# Reading a minibinder interface, side chain by side chain

Our target is a bacterial DUF4178 domain-containing protein, or possibly one domain of it.

Target sequence: MTAFMQSYQSFTKKELVAIVHSIPLGRESGGMMMELKLVKNGRIESAQEFMIKGDQWSIEGDILKWKDWLNFLGLHTMYNLSRVRGRYVDTQEEIQNTPTVYSLVDKEKDPVWRWLHKYGHKLPFITAVYGNTVFTYPSEEKTYEIYVTTSGFMLQVEEK

Our starting binder, 64 residues long: DEVYVEYDGDLYLFERDPTYPPEPDGAVYEVINLDDPASQTSQNSFFIEPKDLNEEYLKKLLAQ

The two are predicted to dock like this:
């Protein structure tokens, strides 16, 4: 059971974990269509489309950062992609609109990550457990790649 | 709820994430450097207890 928490989501270097292509649907629709491809072991594991209300799409995930000496011994950053949601740039719209939120998380993993967020930093082998969100505007011309690194998630443009 | 904290010349915002339920001992907050352009594509969130919504804890979070 412990091995499943650390196995294929624990990596030492930059690893591609998601690909995002989104198309704005205009102000009347109030959002975008977002295609999310989850990548594991260099292969697309799933592809989903989300209708997202907001100015920007966002992908949230969880990060467990080990103590430096464990990273030195080769232990990988643990991560999870947990939610897709929309964001509004204008605070009034953010307050007034119902948030678009979709869960990506396996129900079995969610209680473990919630416990880690509250108590993980108290363990002697963990530096931090935190949420990390990447977000940007939809663009028909651009495809975005999301990587996990020792510093968390990294958003890059994939030029065509 | 929002809490503003000045640290090292920058203004930071602790903004509670309403899509996570609060718990008796704390809540999930986004921690945003309002003076950093990098906050335009990425931000971090933490479970934070009420006693830690301050500059001292922010310094600890930033040192990680």
């Amino acid at each position: 059971m412990t091995a499943f928490m650390q196995s294929y989501q624990s990596f030492t270097k930059k690893e591609l974990v998601a690909i995002v292509h989104s198309i704005p649907l205009g102000r009347e629709s109030g959002g975008m269509m977002m295609e999310l491809k989850l990548v594991k072991n260099g292969r697309i594991e799933s592809a989903q489309e989300f209708m997202i209300k907001g100015d920007q799409w966002s992908i949230e995930g969880d990060i467990l950062k080990w103590k430096d000496w464990l990273n030195f011994l080769g232990l990988h950053t643990m991560y999870n992609l947990s939610r897709v949601r929309g964001r509004y740039v204008d605070t009034q719209e953010e307050i007034q609109n119902t948030p678009t939120v979709y869960s990506l998380v396996d129900k079995e993993k969610d209680p473990v990550w919630r416990w880690l967020h509250k108590y993980g930093h108290k363990l002697p082998f963990i530096t931090a457990v935190y949420g990390n969100t990447v977000f940007t505007y939809p663009s028909e011309e651009k495809t975005y790649e999301i990587y996990v690194t020792t510093s968390g998630f990294m958003l890059q443009v994939e030029e065509k | 709820d929002e809490v503003y904290v000045e640290y090292d010349g920058d203004l930071y915002l602790f903004e509670r994430d309403p899509t996570y339920p609060p718990e008796p001992d704390g809540a999930v907050y986004e921690v945003i450097n309002l003076d950093d352009p990098a906050s335009q594509t990425s931000q971090n969130s933490f479970f934070i207890e009420p006693k830690d919504l301050n500059e001292e804890y922010l310094k600890k979070l930033l040192a990680q």

The site has a strand running through the target's Tyr130 to Phe135, neighbouring strands bearing Glu60, Arg83, Arg85 and Arg87, and a helical patch with Arg114 and Lys118. The binder lays its fourth strand alongside the first of these features and reaches the charged residues mainly with loops.

All the structures and outcomes we discuss are computed, not measured. Each step makes substitutions in the template, our best design so far, and is compared with it.

## 1. Q40L and S42N

If Q40L and S42N are made, the binder is predicted to bind worse. Its Gln40, in a helix, only grazes the target's Gln56 and Phe135, while its Ser42, on the fourth strand, hydrogen-bonds to the target's Asn132 and the backbone of Thr133. The variant has no reliable placement, and we cannot tell which substitution is responsible. We keep the template.

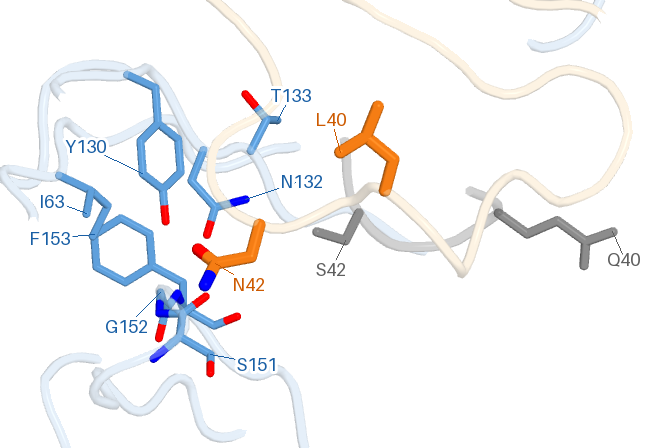
S42N and Q40L, laid onto the earlier pose near the target's Asn132, Thr133 and Phe153, with old side chains gray, new ones orange and target residues blue. Only one of the repeated predictions is pictured each time, with dashes for its possible hydrogen bonds; the text goes by what most predictions agree on, which may be fewer bonds.

## 2. T19W

With T19W, predicted binding holds about steady. The binder's Thr19, in a loop, hydrogen-bonds to the target's Arg83 and Arg85. Tryptophan gives up those bonds and rests against the target's Arg83 and Val101, so packing may compensate for the lost polar contacts. The template stays.

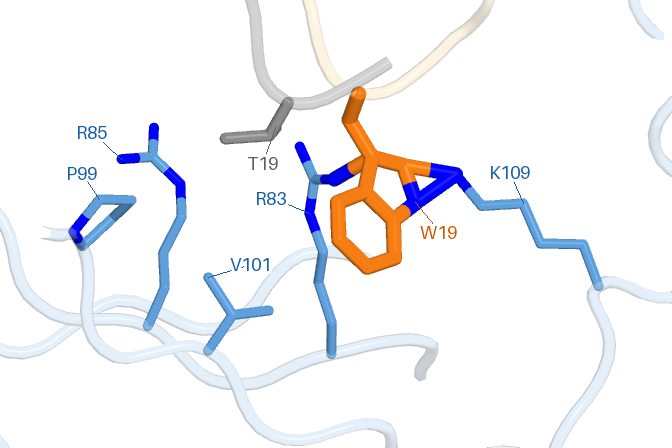
T19W beside the target's Arg83, Arg85 and Val101.

## 3. T41W and S45Q

The expected effect of T41W with S45Q on affinity is strongly detrimental. The binder's Thr41 and Ser45 pair backbone to backbone with the target's Phe135 and Gly131, respectively, and the variant finds no convincing pose. Larger side chains can crowd such a pairing, though either could be the cause here. We drop both.

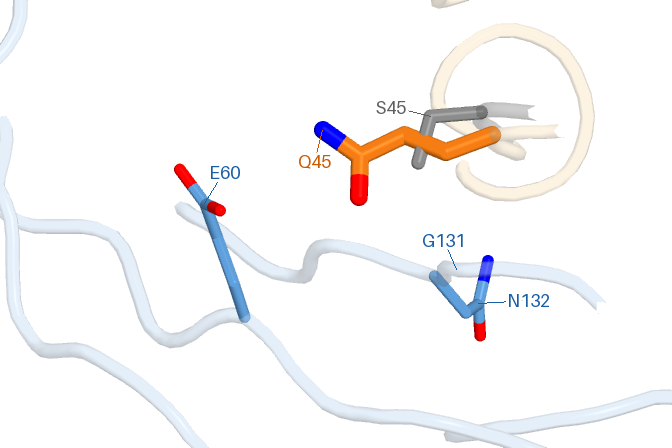
S45Q near the target's Glu60, Gly131 and Asn132.

## 4. Q43E

If Q43E is made, we expect the binder to bind worse. Its Gln43, within the paired strand, makes backbone hydrogen bonds with the target's Asn132 and Thr133 and lies against Phe135. With glutamate, the placement becomes uncertain. The shape hardly changes, so a negative charge beside that aromatic ring is a plausible cost. We retain glutamine.

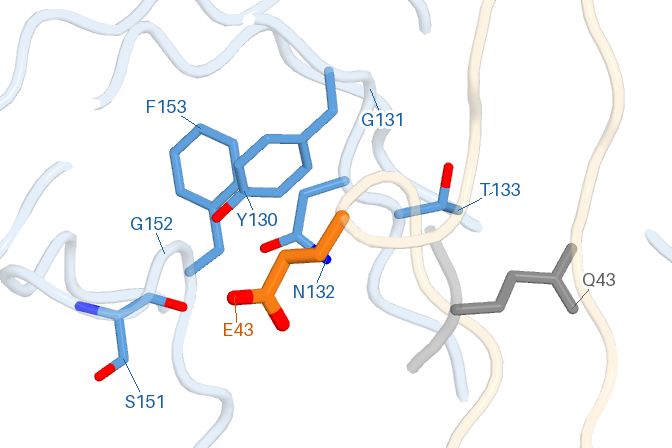
Q43E laid onto the earlier pose, near the target's Gly131, Asn132 and Thr133.

## 5. D17G and D25Q

With D17G and D25Q, modelled binding weakens. Both remove an acid from a binder loop. Asp17 forms salt bridges with the target's Arg83 and Arg85, despite sitting near the like-charged Glu60, and Asp25 pairs with the target's Lys118.

The variant adopts a different pose, where its Gly17 has no lasting contact and its Gln25 just brushes the target's His121 and Thr127. Lost charge attraction may explain the shift, but we cannot divide the blame. The template stands.

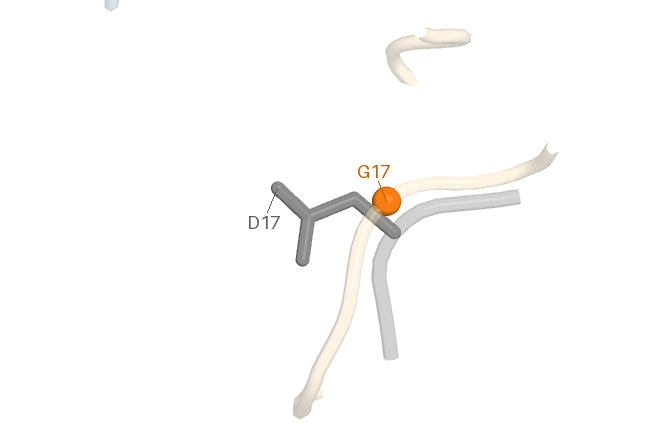
D17G, with the old binder laid onto the new pose and no target residue close enough to draw.

## 6. T19Q and T41Y

We expect essentially no effect on affinity from T19Q with T41Y. The binder's Gln19 hydrogen-bonds to and packs against the target's Arg83, but lacks threonine's bond to Arg85. Its Tyr41 preserves the backbone pairing with the target's Phe135 and adds packing against Thr136 and Tyr137.

Elsewhere, the binder's Glu49 gains a salt bridge to the target's Lys122, while its Ser42 loses the bond to Thr133. Position 41 can evidently house a ring, but with no net gain we keep the template.

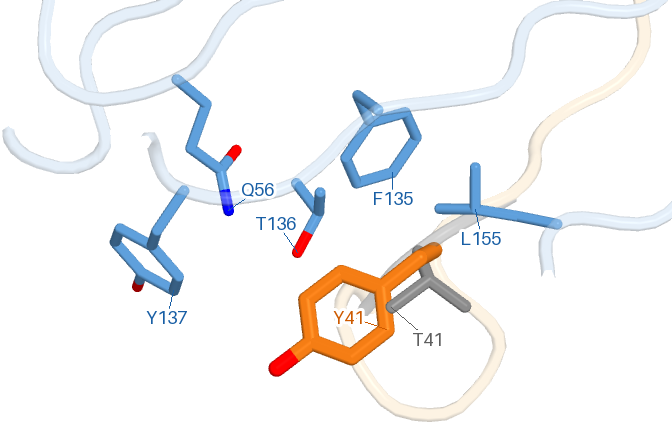
T41Y beside the target's Phe135, Thr136 and Tyr137.

## 7. E23H

If E23H is made, the binder is predicted to bind far worse. Its loop residue Glu23 forms salt bridges with Arg114 and Lys118 in the target's helical patch. Histidine is shorter and mostly neutral, so it probably cannot hold those positive groups, and no dependable pose emerges. Glutamate stays.

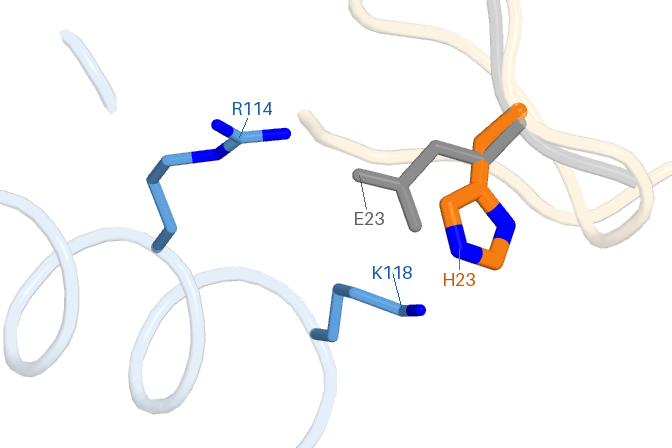
E23H laid onto the earlier pose, with the target's Arg114 and Lys118.

## 8. D25E

With D25E, predicted binding improves. The binder's Asp25 has a salt bridge to the target's Lys118, yet the longer glutamate only skims Lys118 and Tyr119. Meanwhile, the binder's Gln64 gains a backbone hydrogen bond to the target's Lys65, and its Ser42 loses the bond to Thr133.

These contacts do not readily explain the gain, although they suggest that this particular salt bridge is dispensable. The variant becomes the template.

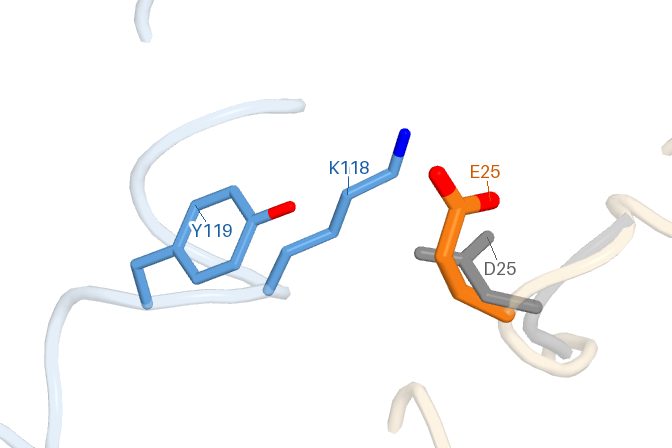
D25E near the target's Lys118 and Tyr119.

## 9. Q40H and Q43H

The predicted effect of Q40H with Q43H on affinity is strongly detrimental. The binder's Gln40 lightly touches the target's Phe135, and its Gln43 packs against that ring while pairing with the target's strand. With histidine at both positions, the binder cannot be placed with confidence, and we cannot single out either change. Neither is carried forward.

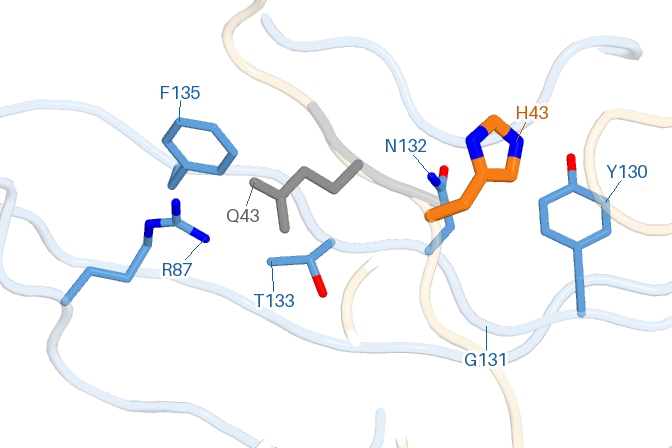
Q43H near the target's Asn132, Thr133 and Phe135.

## 10. S42L

If S42L is made, we expect the binder to bind much worse. Its Ser42 hydrogen-bonds to the target's Asn132. Leucine has no polar group to offer that amide, and its branched bulk may fit poorly, which could be why no clear pose forms. We keep serine.

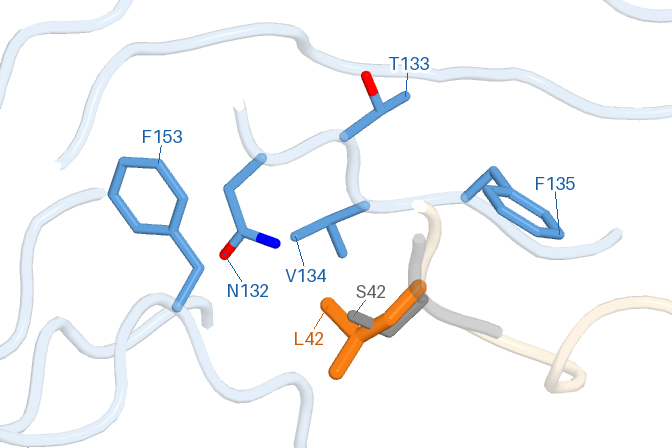
S42L beside the target's Asn132, Thr133 and Phe153.

## 11. E23R and F46T

With E23R and F46T, modelled binding weakens sharply. The first puts a positive charge where the binder's Glu23 pairs with the target's Arg114 and Lys118. The second removes the strand residue Phe46, whose ring rests on the target's Tyr130. Repulsion and lost packing could each contribute to the unsettled pose. The template is unchanged.

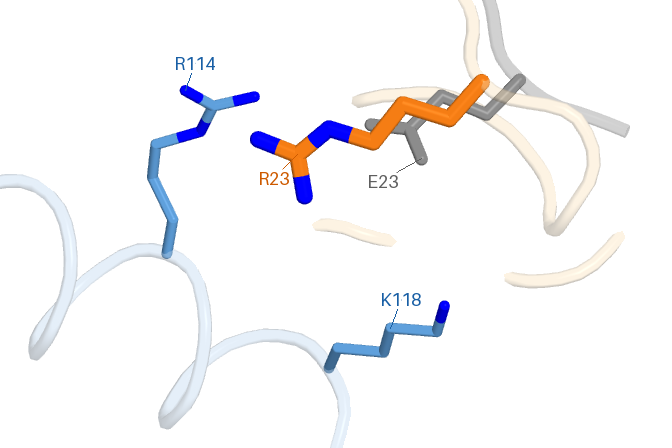
E23R with the target's Arg114 and Lys118.

## 12. D17Y and F46Y

The expected effect of D17Y with F46Y on affinity is severely detrimental. The binder loses the acid that pairs with the target's Arg83 and Arg85, and adds a hydroxyl to the ring against the target's Tyr130. No trustworthy pose results. The first change is chemically more drastic, but neither is tested alone. We discard both.

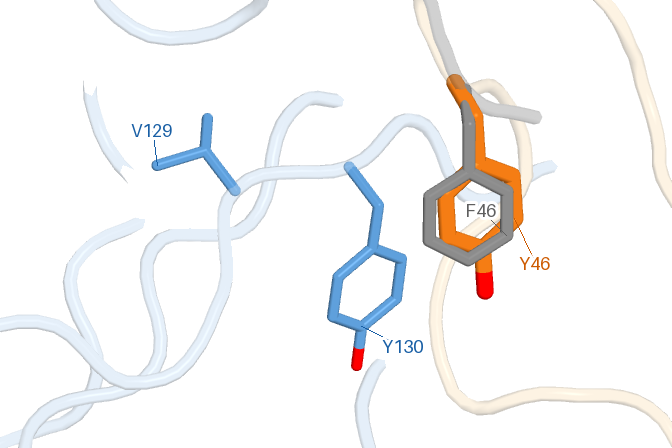
F46Y laid onto the earlier pose, beside the target's Val129 and Tyr130.

## 13. E23Q

If E23Q is made, the binder is predicted to bind far worse. Glutamine has nearly the shape of the binder's Glu23 but cannot make its salt bridges with the target's Arg114 and Lys118, and the pose is no longer well defined. Together with the histidine and arginine variants, this points to the negative charge itself. We keep the template.

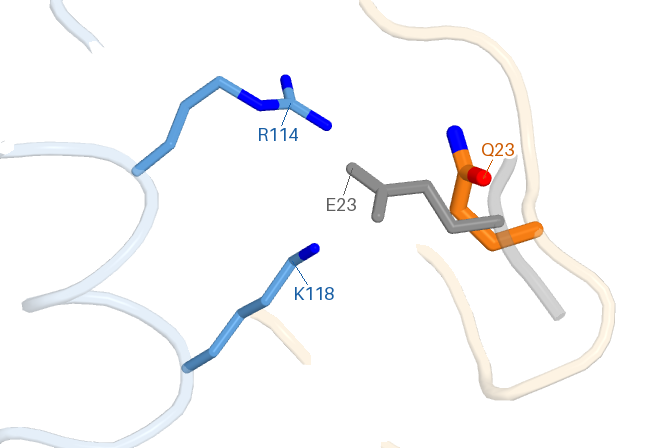
E23Q laid onto the earlier pose, near the target's Arg114 and Lys118.

## 14. S45Y

With S45Y, predicted binding weakens greatly. The binder's Ser45 pairs through its backbone with the target's Gly131, and tyrosine leaves us without a credible pose. Its backbone could in principle make the same bonds, so we infer that the side chain lacks room, which also fits the glutamine in step 3. Serine remains.

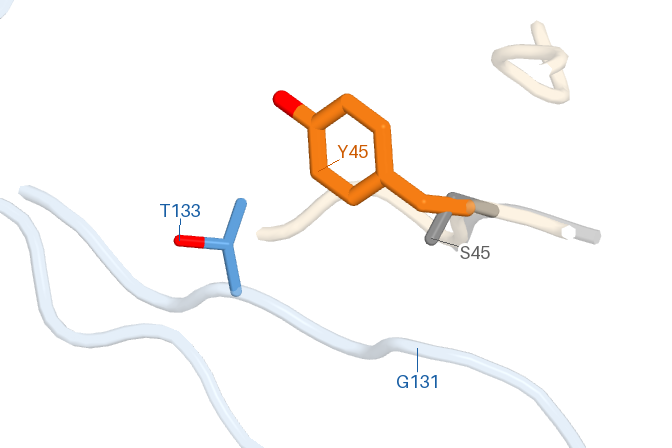
S45Y near the target's Gly131 and Thr133.

## 15. S42N and Q43H

The predicted effect of S42N with Q43H on affinity is strongly beneficial. The binder's Asn42 keeps serine's hydrogen bond to the target's Asn132 and adds one to the backbone of Phe153. Its His43 retains the backbone bonds to the target's Asn132 and Thr133 and the packing on Phe135. The binder's Glu30 loses its salt bridge to the target's Arg85.

Asparagine's extra reach may help, but the credit belongs to the pair. Notice that each substitution fared poorly alongside a change at the binder's Gln40, in steps 1 and 9. Perhaps Gln40 matters more than its light contact suggests, or perhaps these two need each other. This variant becomes the template.

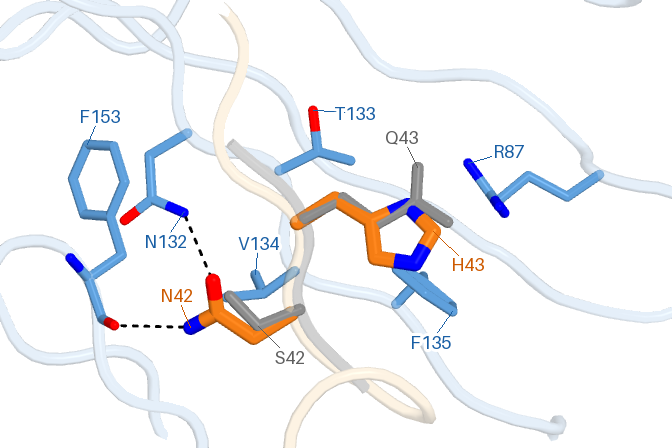
Q43H and S42N with the target's Asn132, Thr133, Phe135 and Phe153.

## 16. E30K

If E30K is made, we expect the binder to bind far worse. Its Glu30, on the third strand, now forms a salt bridge with the target's Arg87. Lysine probably turns that attraction into repulsion, and the binder has no assured placement. We retain glutamate.

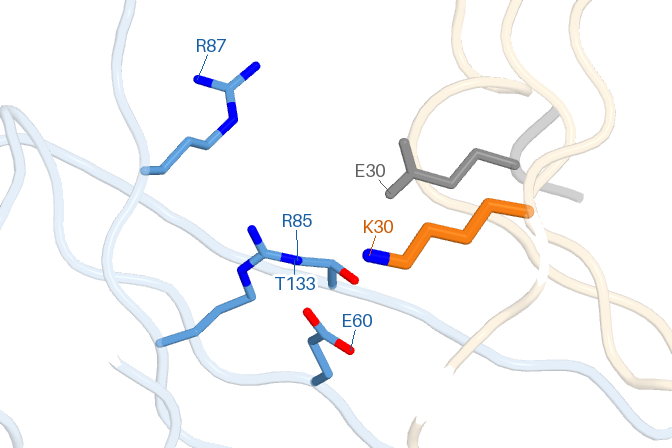
E30K near the target's Glu60, Arg85 and Arg87.

## 17. D10S and D35S

With D10S and D35S, modelled binding weakens sharply. These binder positions, in the second strand and a loop, have no persistent target contact before or after. The binder's Thr19 even gains a backbone hydrogen bond to the target's Arg83, and its Thr41 packs on the target's Leu155.

The contacts do not explain the loss. The acids might support the binder's fold or attract the basic site from a distance. We keep the template.

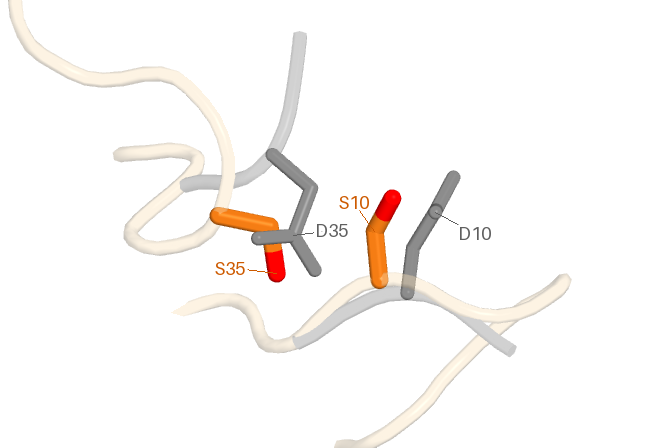
D10S and D35S, with no target residue close enough to draw.

## What this target wants

Our best design comes from step 15 and carries D25E, S42N and Q43H. It is predicted to bind far better than the starting design, with a confidently modelled interface.

Final sequence: DEVYVEYDGDLYLFERDPTYPPEPEGAVYEVINLDDPASQTNHNSFFIEPKDLNEEYLKKLLAQ

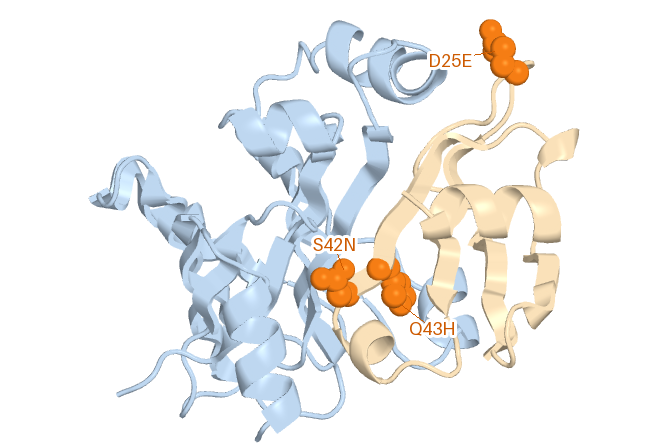
The whole final complex, with the target pale blue, the binder pale orange and side chains that differ from the start as orange spheres.

The predictions favor a binder whose residues 41 to 45 pair with the target's strand from Gly131 to Phe135. Along that stretch, they favor asparagine at 42 together with histidine at 43, and a small serine at 45. They disfavor leucine at 42, glutamate at 43 and bulk at 45. The binder's Asn44 and Phe46 rest on the target's Tyr130, and its Phe47 on His117 and Lys118, though none is tested alone.

Around the strand, the predictions favor acids facing the target's basic residues: above all the binder's Glu23 against Arg114 and Lys118, and its Glu30 against Arg87. Avoid neutralizing the former or reversing the latter. At binder position 25, glutamate is preferred to aspartate, for unclear reasons.

Binder positions 19 and 41 appear to have some latitude. Its Gln40, Asp17, Asp10 and Asp35 are safest left alone, since every variant changing them is predicted to bind worse, although always with another substitution present.